# Nanobody substitutions against a Flavobacteriaceae integrase-like protein

The target was an integrase-like protein from Flavobacteriaceae.

Target sequence: MRSTTTFSILFWIYAKRTKNNLAPLYARITVDGKKLNISLKRRIDIQLWNPQKQRIRGTGKTARDLNQYLDEVHSKLFQCYQELRAEDRRITPQIIKAKFVGDVKVVHYTLKDIIEYHNTKMFHKLHHNTSRLYLISQKYILLFLKKEYKMDNIELSELDYQFILNFENFLRGHTPRHYQKKIGNNAVMKHIQRLRRMVTLAYQIEWKKGKATKRGRLQLDGIKFQSKQNYHKGNLKLY

Starting nanobody, numbered sequentially along the chain like the target: QVQLVESGGGLVQPGRSLRLSCAASGYNISNVRMAWYRQAPGKQRELVASISQFGDIDYADSVKGRFTISRDNGKNTVYLQMNSLKPEDTAVYYCNVIFSDYWGQGTQVTVSS

Backbone model:
Amino acid sequence: MRSTTTFSILFWIYAKRTKNNLAPLYARITVDGKKLNISLKRRIDIQLWNPQKQRIRGTGKTARDLNQYLDEVHSKLFQCYQELRAEDRRITPQIIKAKFVGDVKVVHYTLKDIIEYHNTKMFHKLHHNTSRLYLISQKYILLFLKKEYKMDNIELSELDYQFILNFENFLRGHTPRHYQKKIGNNAVMKHIQRLRRMVTLAYQIEWKKGKATKRGRLQLDGIKFQSKQNYHKGNLKLY
Amino acid sequence: QVQLVESGGGLVQPGRSLRLSCAASGYNISNVRMAWYRQAPGKQRELVASISQFGDIDYADSVKGRFTISRDNGKNTVYLQMNSLKPEDTAVYYCNVIFSDYWGQGTQVTVSS
């Protein structure tokens, strides 16, 4: 039985299929000498392609974006290979391609998703009054979204500081239950705190990415830094 | 302790109907998303329908228009009305709380001539 599997990745263009100076771009994966080409569904200017470096020449935005895309494809293909290797399975180029194609689908978690998750994971651990207050906050958040954004739901990636400011302004302008007083300052701040706690939960379970330019990639590994400092995935604190 | 108990499965002819029920105990389903999954022999478990606490409903394309998910929070119960049943609907049907590891034991649905 062989104890070693070989895996390599090569980017190439199909110059014989050039049209209007553009040639199709492929990734070739090789596993134990068996090869498979994966179309990257892009055409590259043949004069800009560097076959030795397997990258696009130039420093402009187009070249940077395409070369970054190739780096991401390379990293993802290796990740697919490593995950299959960890499963102790026979590895073929076909299996890697199947995993890679499936893994390029992006799951877009939403505000309703994190609300559902929070209620599922937390409500049985919370005091009844605390869970009731979360339901009130969730009702206000969804009412705000409907009134001010004309939406029933929103992706977590679109939740930013401006969203929180807009929610605060909505709450301060809202008069509940026919002619009752406006929501007091402490209640407004508590509704905002509950929104921030649910969004923080989304960061902790990796449904929402953090804002760090250099740490964007380190945010995936940087969760390990924060976990080493008193925080880790399996031990979310109860509210 | 949380229990989900499915019922209402059986053997029926194509074109007939069944109504599945999932009664929950030890867990309040009022503020969570409930789902029905199914698994045919040799196949992966697949989502059939889900219903959120907000009333948002999703169906698999293969059952849309034929199946109706509903809930009765007062009875802590979720239903799946399955009309115009086809042989490809043959599976074990499972009730689940979305984002949890709470699953029922399943109820068999067999659609055969």
């Amino acid at each position: 039985m062989r104890s070693t599997t070989t895996f390599s990745i090569l980017f190439w263009i199909y110059a014989k299929r050039t049209k209007n100076n553009l040639a199709p771009l492929y990734a070739r994966i090789t596993v134990d000498g068996k090869k498979l080409n994966i179309s990257l569904k892009r055409r590259i200017d043949i004069q800009l392609w560097n076959p030795q470096k397997q990258r696009i020449r130039g420093t402009g935005k187009t070249a940077r974006d395409l070369n970054q895309y190739l780096d991401e494809v390379h990293s993802k293909l290796f990740q697919c290979y490593q995950e299959l290797r960890a499963e102790d399975r026979r590895i073929t180029p076909q299996i890697i391609k199947a995993k890679f194609v499936g893994d390029v689908k992006v799951v877009h978690y939403t505000l309703k998703d994190i609300i559902e998750y929070h209620n599922t994971k937390m409500f049985h651990k919370l005091h009844h009054n605390t869970s009731r207050l979360y339901l009130i906050s969730q009702k206000y958040i969804l009412l705000f979204l409907k009134k001010e954004y004309k939406m029933d739901n929103i992706e977590l990636s679109e939740l930013d500081y401006q969203f929180i400011l807009n929610f605060e302004n909505f709450l301060r302008g809202h008069t509940p239950r026919h002619y009752q007083k406006k929501i007091g300052n402490n209640a407004v701040m508590k509704h905002i705190q509950r929104l921030r706690r649910m969004v923080t939960l989304a960061y902790q379970i990796e449904w929402k990415k953090g804002k760090a330019t250099k740490r964007g990639r380190l945010q995936l590994d940087g969760i390990k830094f924060q976990s080493k400092q008193n925080y880790h995935k399996g031990n979310l604190k109860l509210y | 302790q949380v229990q989900l108990v499915e019922s209402g499965g059986g053997l029926v002819q194509p074109g007939r109907s069944l109504r599945l029920s999932c009664a929950a105990s030890g867990y309040n389903i009022s503020n969570v998303r409930m789902a029905w999954y199914r698994q045919a022999p040799g196949k992966q478990r697949e989502l059939v329908a889900s219903i959120s606490q907000f009333g948002d409903i999703d169906y698999a394309d293969s059952v849309k228009g034929r199946f109706t998910i509903s809930r009765d929070n007062g009875k802590n119960t979720v239903y799946l009305q399955m009309n115009s049943l086809k042989p490809e609907d043959t599976a074990v049907y499972y009730c689940n709380v979305i984002f949890s590891d709470y699953w029922g034991q399943g109820t068999q649905v067999t659609v055969s001539s």

Nothing here was measured: every structure and every effect on binding came from computational prediction.

## CDR1 and CDR2 against the target's helices

The first mutant changed Arg33 to Ile in the nanobody's CDR1, where the arginine lay against the target's Glu116 and formed a salt bridge with it. This variant was predicted to bind far more weakly than the starting design. No reliable binding position emerged, so there were no new contacts to inspect. Isoleucine is short, branched and uncharged, and the likely cost was leaving the glutamate without its positive partner. The starting sequence remained the working design.

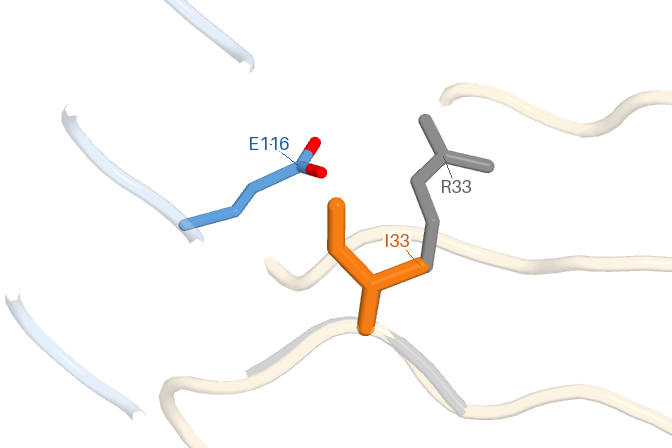
Arg33 to Ile beside the target's Glu116, with the old side chain in gray, the new one in orange and target residues in blue. Here and below, any dashes link polar atoms that lie close in one sampled model; the description keeps to bonds found in a majority of the models.

Also in CDR1, Asn31 was changed to Leu. The asparagine rested on the target's Phe123 and Leu135, and its backbone hydrogen-bonded to Asn119. In the model, this mutant bound less tightly than the working design. Leucine kept all of those contacts, but the nanobody shifted. Its Val32 came off the target's Thr120, and its Phe54 left Lys112 and Ile115 for Leu135, Gln138 and Lys139. A greasier residue looked reasonable beside two hydrophobic neighbors, but it apparently disturbed the fit elsewhere.

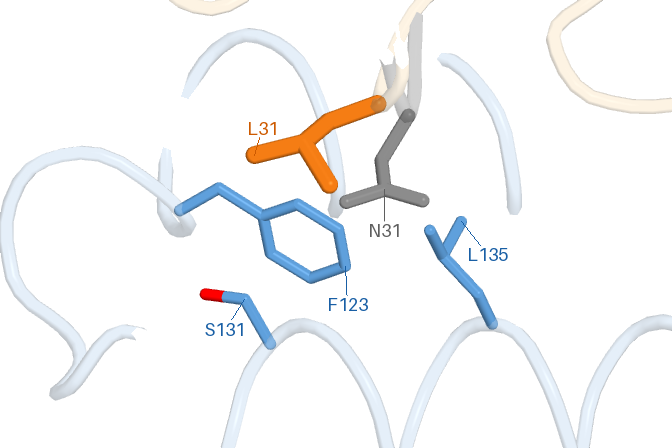
Asn31 to Leu, with the target's Phe123, Ser131 and Leu135.

In CDR2, Phe54 was changed to Ile, replacing a ring that sat against the target's Lys112, Ile115 and Leu142. Modeling suggested that the binder lost a great deal of affinity, and the complex could not be placed with confidence. Both residues are hydrophobic, so that property alone was evidently not enough. Isoleucine probably lacked the reach and flat surface needed to cover this patch.

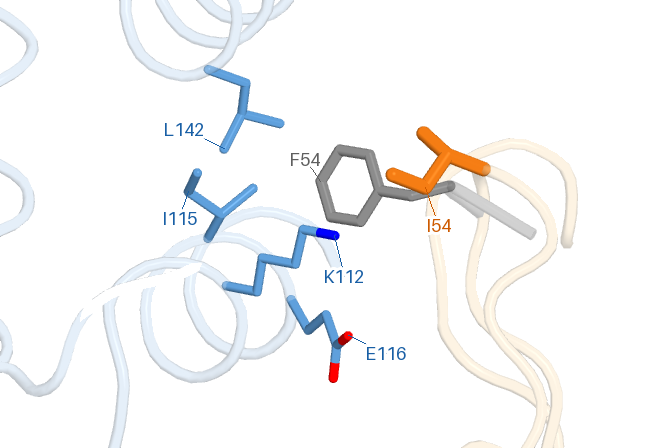
Phe54 to Ile, with the target's Lys112, Ile115, Glu116 and Leu142.

Next door, Gln53 was changed to Arg. The nanobody's glutamine only grazed the target's Ile115, Glu116 and Asn119. Predicted affinity after this substitution was sharply reduced, and no dependable binding arrangement was found. A positive charge near Glu116 might sound attractive, but the nanobody's Arg33 already paired with that residue. A bulky, charged group may also have been hard to accommodate beside the hydrophobic Ile115.

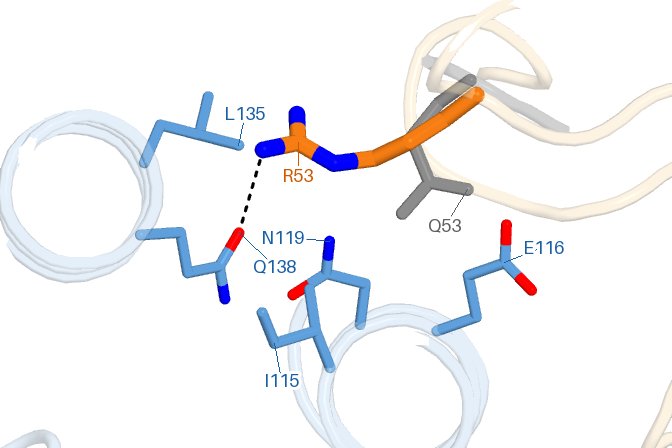
Gln53 to Arg, with the target's Ile115, Glu116, Asn119, Leu135 and Gln138.

## CDR3 around the target's Thr120

The next mutant changed Phe99 to Tyr in CDR3. The phenylalanine nestled against the target's Glu116, Tyr117, Thr120 and Trp207, with a backbone hydrogen bond to Lys121. Put simply, the substitution was predicted to make the binder stick more tightly. The nanobody settled a little differently, but tyrosine had the same partners, so the contacts did not explain the gain. It preserved the aromatic ring, and its hydroxyl may have suited the partly polar surroundings, although no new hydrogen bond appeared. The Tyr99 mutant became the working design.

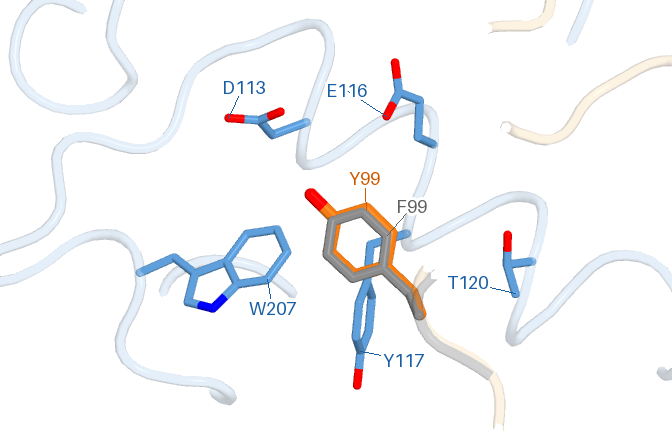
Phe99 to Tyr, with the target's Asp113, Glu116, Tyr117, Thr120 and Trp207.

On that background, Ser100 was changed to Gln, at a CDR3 position that only brushed the target's Thr120. This variant was expected to show weaker binding than the working design. Glutamine did reach Thr120, lying against it and hydrogen-bonding to its backbone. However, the nanobody moved, its Ile98 lost a backbone hydrogen bond to that same threonine, and its Val32 lost contact with Asn119. The longer side chain seems to have bought its new contacts at too high a price to the existing fit.

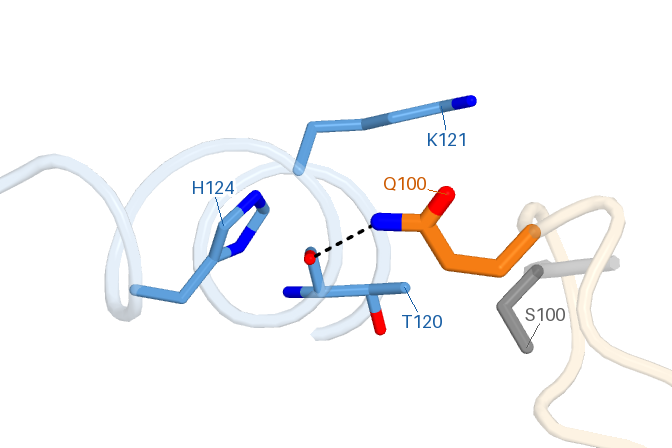
Ser100 to Gln, with the target's Thr120, Lys121 and His124.

At the start of CDR3, Val97 was changed to Thr. The valine, too, had only marginal contact with the target's Thr120. The resulting mutant bound far less tightly than the working design in the prediction. Threonine made fuller contact with Thr120, but the binder shifted and the backbone hydrogen bond from its Ile98 was lost. Valine and threonine are nearly the same shape, which suggested that polarity was the problem. The valine may have supported the loop through nonpolar packing within the nanobody.

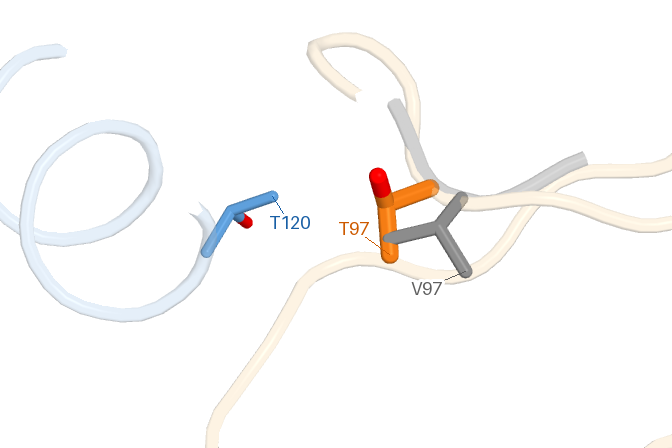
Val97 to Thr, with the target's Thr120.

## Side chains facing the target's Glu116 and Thr120

Back in CDR1, Arg33 was changed to Tyr, again replacing the salt-bridge partner of the target's Glu116. Modeling pointed to a large loss of affinity relative to the working design. Tyrosine still lay against Glu116, and other contacts even appeared: the nanobody's Tyr27 met His124, its Gln53 hydrogen-bonded to Asn119, and its Phe54 reached Glu116. These did not make up for the substitution. Since both isoleucine and tyrosine fared badly, the positive charge was probably what mattered most at position 33.

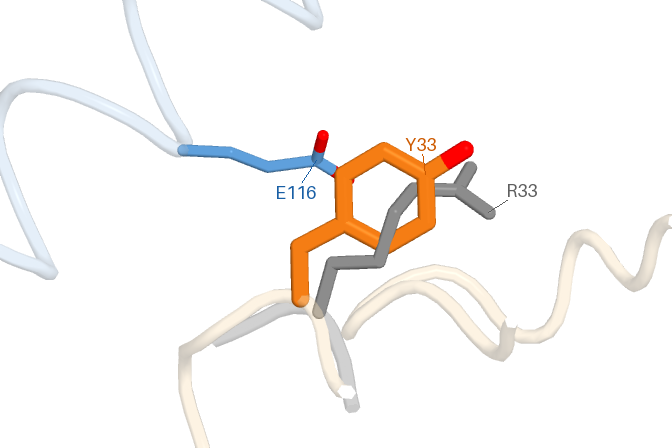
Arg33 to Tyr, with the target's Glu116.

In CDR3, Val97 was changed to Tyr, putting a large ring where valine had just skimmed the target's Thr120. Computed affinity fell steeply, and the model gave no trustworthy placement for the nanobody. The ring may simply have been too big. Together with the threonine result, this suggested that position 97 needed to be both compact and nonpolar, however little of the target it touched.

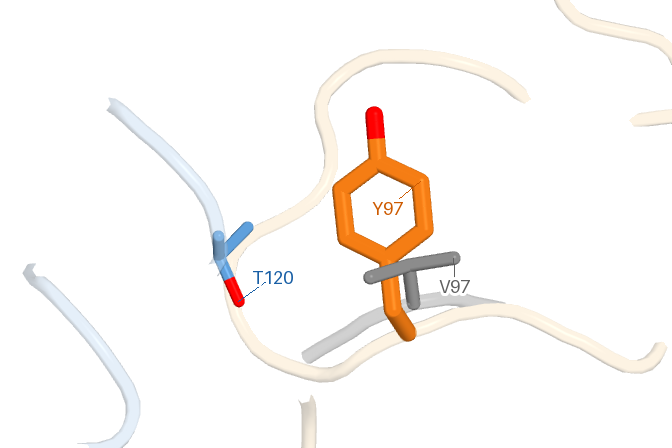
Val97 to Tyr, with the target's Thr120.

The nanobody's Tyr99 was then changed to Asn, removing the ring that contacted the target's Glu116, Tyr117, Thr120 and Trp207. In short, the binder was predicted to stick less tightly than the working design. Asparagine kept the backbone hydrogen bond to Lys121, but of the ring's partners it reached only Tyr117. The nanobody also shifted and lost the bond from its Ile98 backbone to Thr120. A small polar side chain presumably left too much of this site empty.

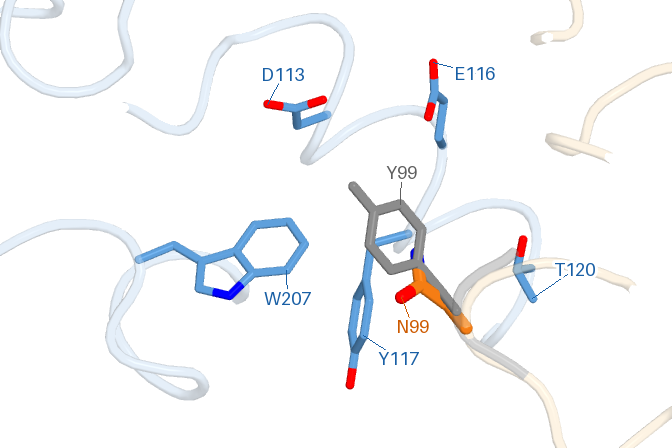
Tyr99 to Asn, with the target's Asp113, Glu116, Tyr117, Thr120 and Trp207.

Another mutant changed Tyr99 to Met, offering a flexible, nonpolar chain to the same target surface around Tyr117 and Trp207. This variant was expected to bind much more weakly than the working design, and its position on the target was left uncertain. That gave no contacts to explain why it fared even worse than asparagine. Across the residues tried, the site seemed to favor a rigid aromatic ring, and Tyr99 stayed.

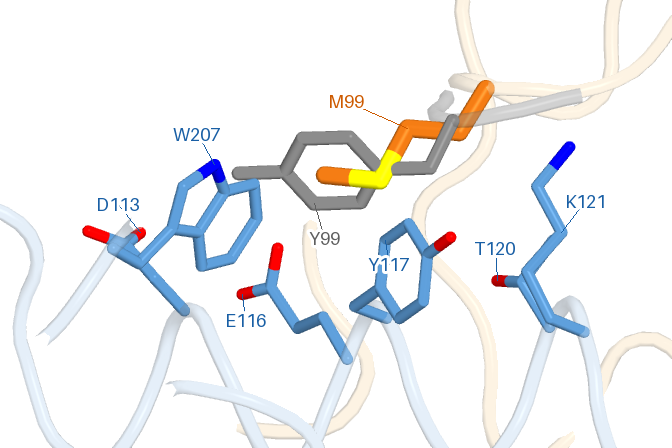
Tyr99 to Met, with the target's Asp113, Glu116, Tyr117, Thr120, Lys121 and Trp207.

## CDR2 beside Ile115, and the CDR3 backbone

In CDR2, Gln53 was changed to Met, at the position that sat loosely by the target's Ile115, Glu116 and Asn119. As modeled, this mutant bound more tightly than the working design. With a shift of the nanobody, methionine packed against Ile115 and Glu116, and its backbone hydrogen-bonded to Glu116. The neighboring Phe54 gained contact with Glu116 as well. Methionine is about as long as glutamine but nonpolar, which likely suited Ile115 and the carbon stem of the glutamate. The mutant carrying both Met53 and Tyr99 became the working design.

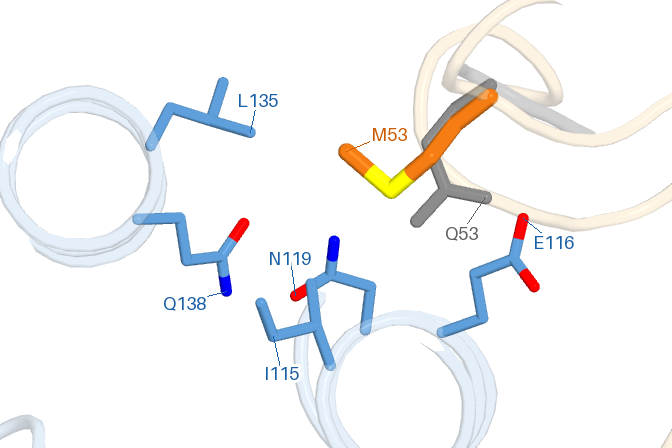
Gln53 to Met, with the target's Ile115, Glu116, Asn119, Leu135 and Gln138.

From there, Met53 was changed to Arg, replacing the side chain that lay on the target's Ile115 and Glu116. Modeling suggested that the binder lost much of its affinity. In a shifted arrangement, arginine kept the backbone hydrogen bond to Glu116 and added a hydrogen bond to Gln138, but it gave up the packing and formed no salt bridge. Arginine had now done poorly here on two backgrounds, consistent with a site that valued nonpolar contact over an extra polar bond.

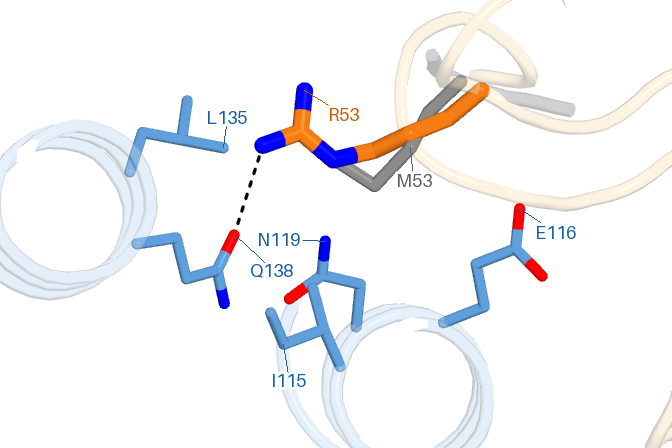
Met53 to Arg, with the target's Ile115, Glu116, Asn119, Leu135 and Gln138.

In CDR3, Ile98 was changed to Pro. In the working design at this stage, the isoleucine made only glancing contact with the target's Thr120. Predicted affinity after the substitution was essentially unchanged. The nanobody moved somewhat, and proline was just as peripheral. Neither side chain appeared to contribute much, and the loop seemed to tolerate proline's restricted backbone. With no clear gain, Ile98 was kept.

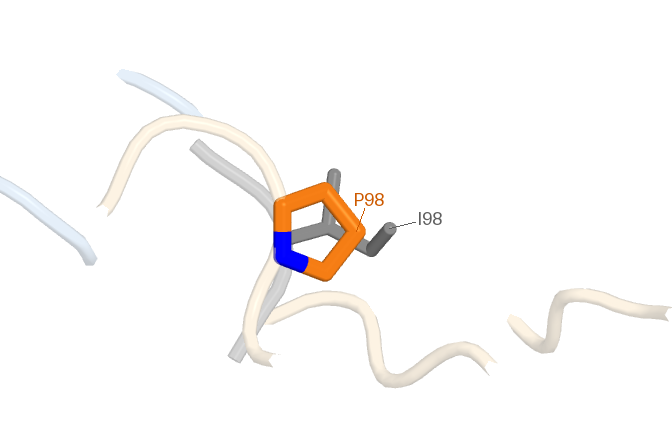
Ile98 to Pro in the nanobody, with no target residue near enough to be drawn.

## The interface as a whole

The best design combined Phe99 to Tyr with Gln53 to Met. It was predicted to bind far better than the starting nanobody, with a confidently modeled interface.

Final sequence: QVQLVESGGGLVQPGRSLRLSCAASGYNISNVRMAWYRQAPGKQRELVASISMFGDIDYADSVKGRFTISRDNGKNTVYLQMNSLKPEDTAVYYCNVIYSDYWGQGTQVTVSS

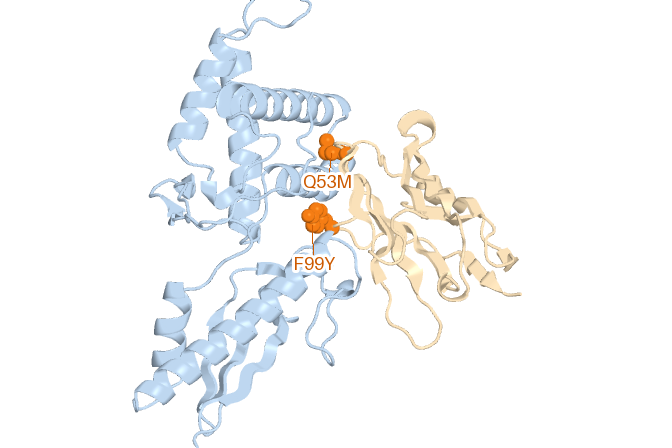
The final complex, with the target in pale blue, the nanobody in pale orange and the substituted Met53 and Tyr99 side chains as orange spheres.

The predictions favored a binder built around the target's helical stretch from Lys112 to Lys121. On the nanobody, that meant a positive charge at position 33 for Glu116, a flexible nonpolar chain at 53 against Ile115, and an aromatic ring at 54 over Lys112, Ile115 and Leu142. Position 99 also needed a ring, preferably tyrosine, against Tyr117, Thr120 and Trp207. Asn31, Val97 and Ser100 were best left alone, while position 98 tolerated proline. The binder's Tyr27 and Val32 also contacted Thr120, and its Asp56 formed a salt bridge with Lys112, but these were never varied.

The changes to avoid, according to the models, were removing the charge at 33, giving up either ring, placing arginine at 53, and making 97 polar or bulky. Extra contacts were a poor guide by themselves, since several mutants gained one while losing interactions that apparently mattered more.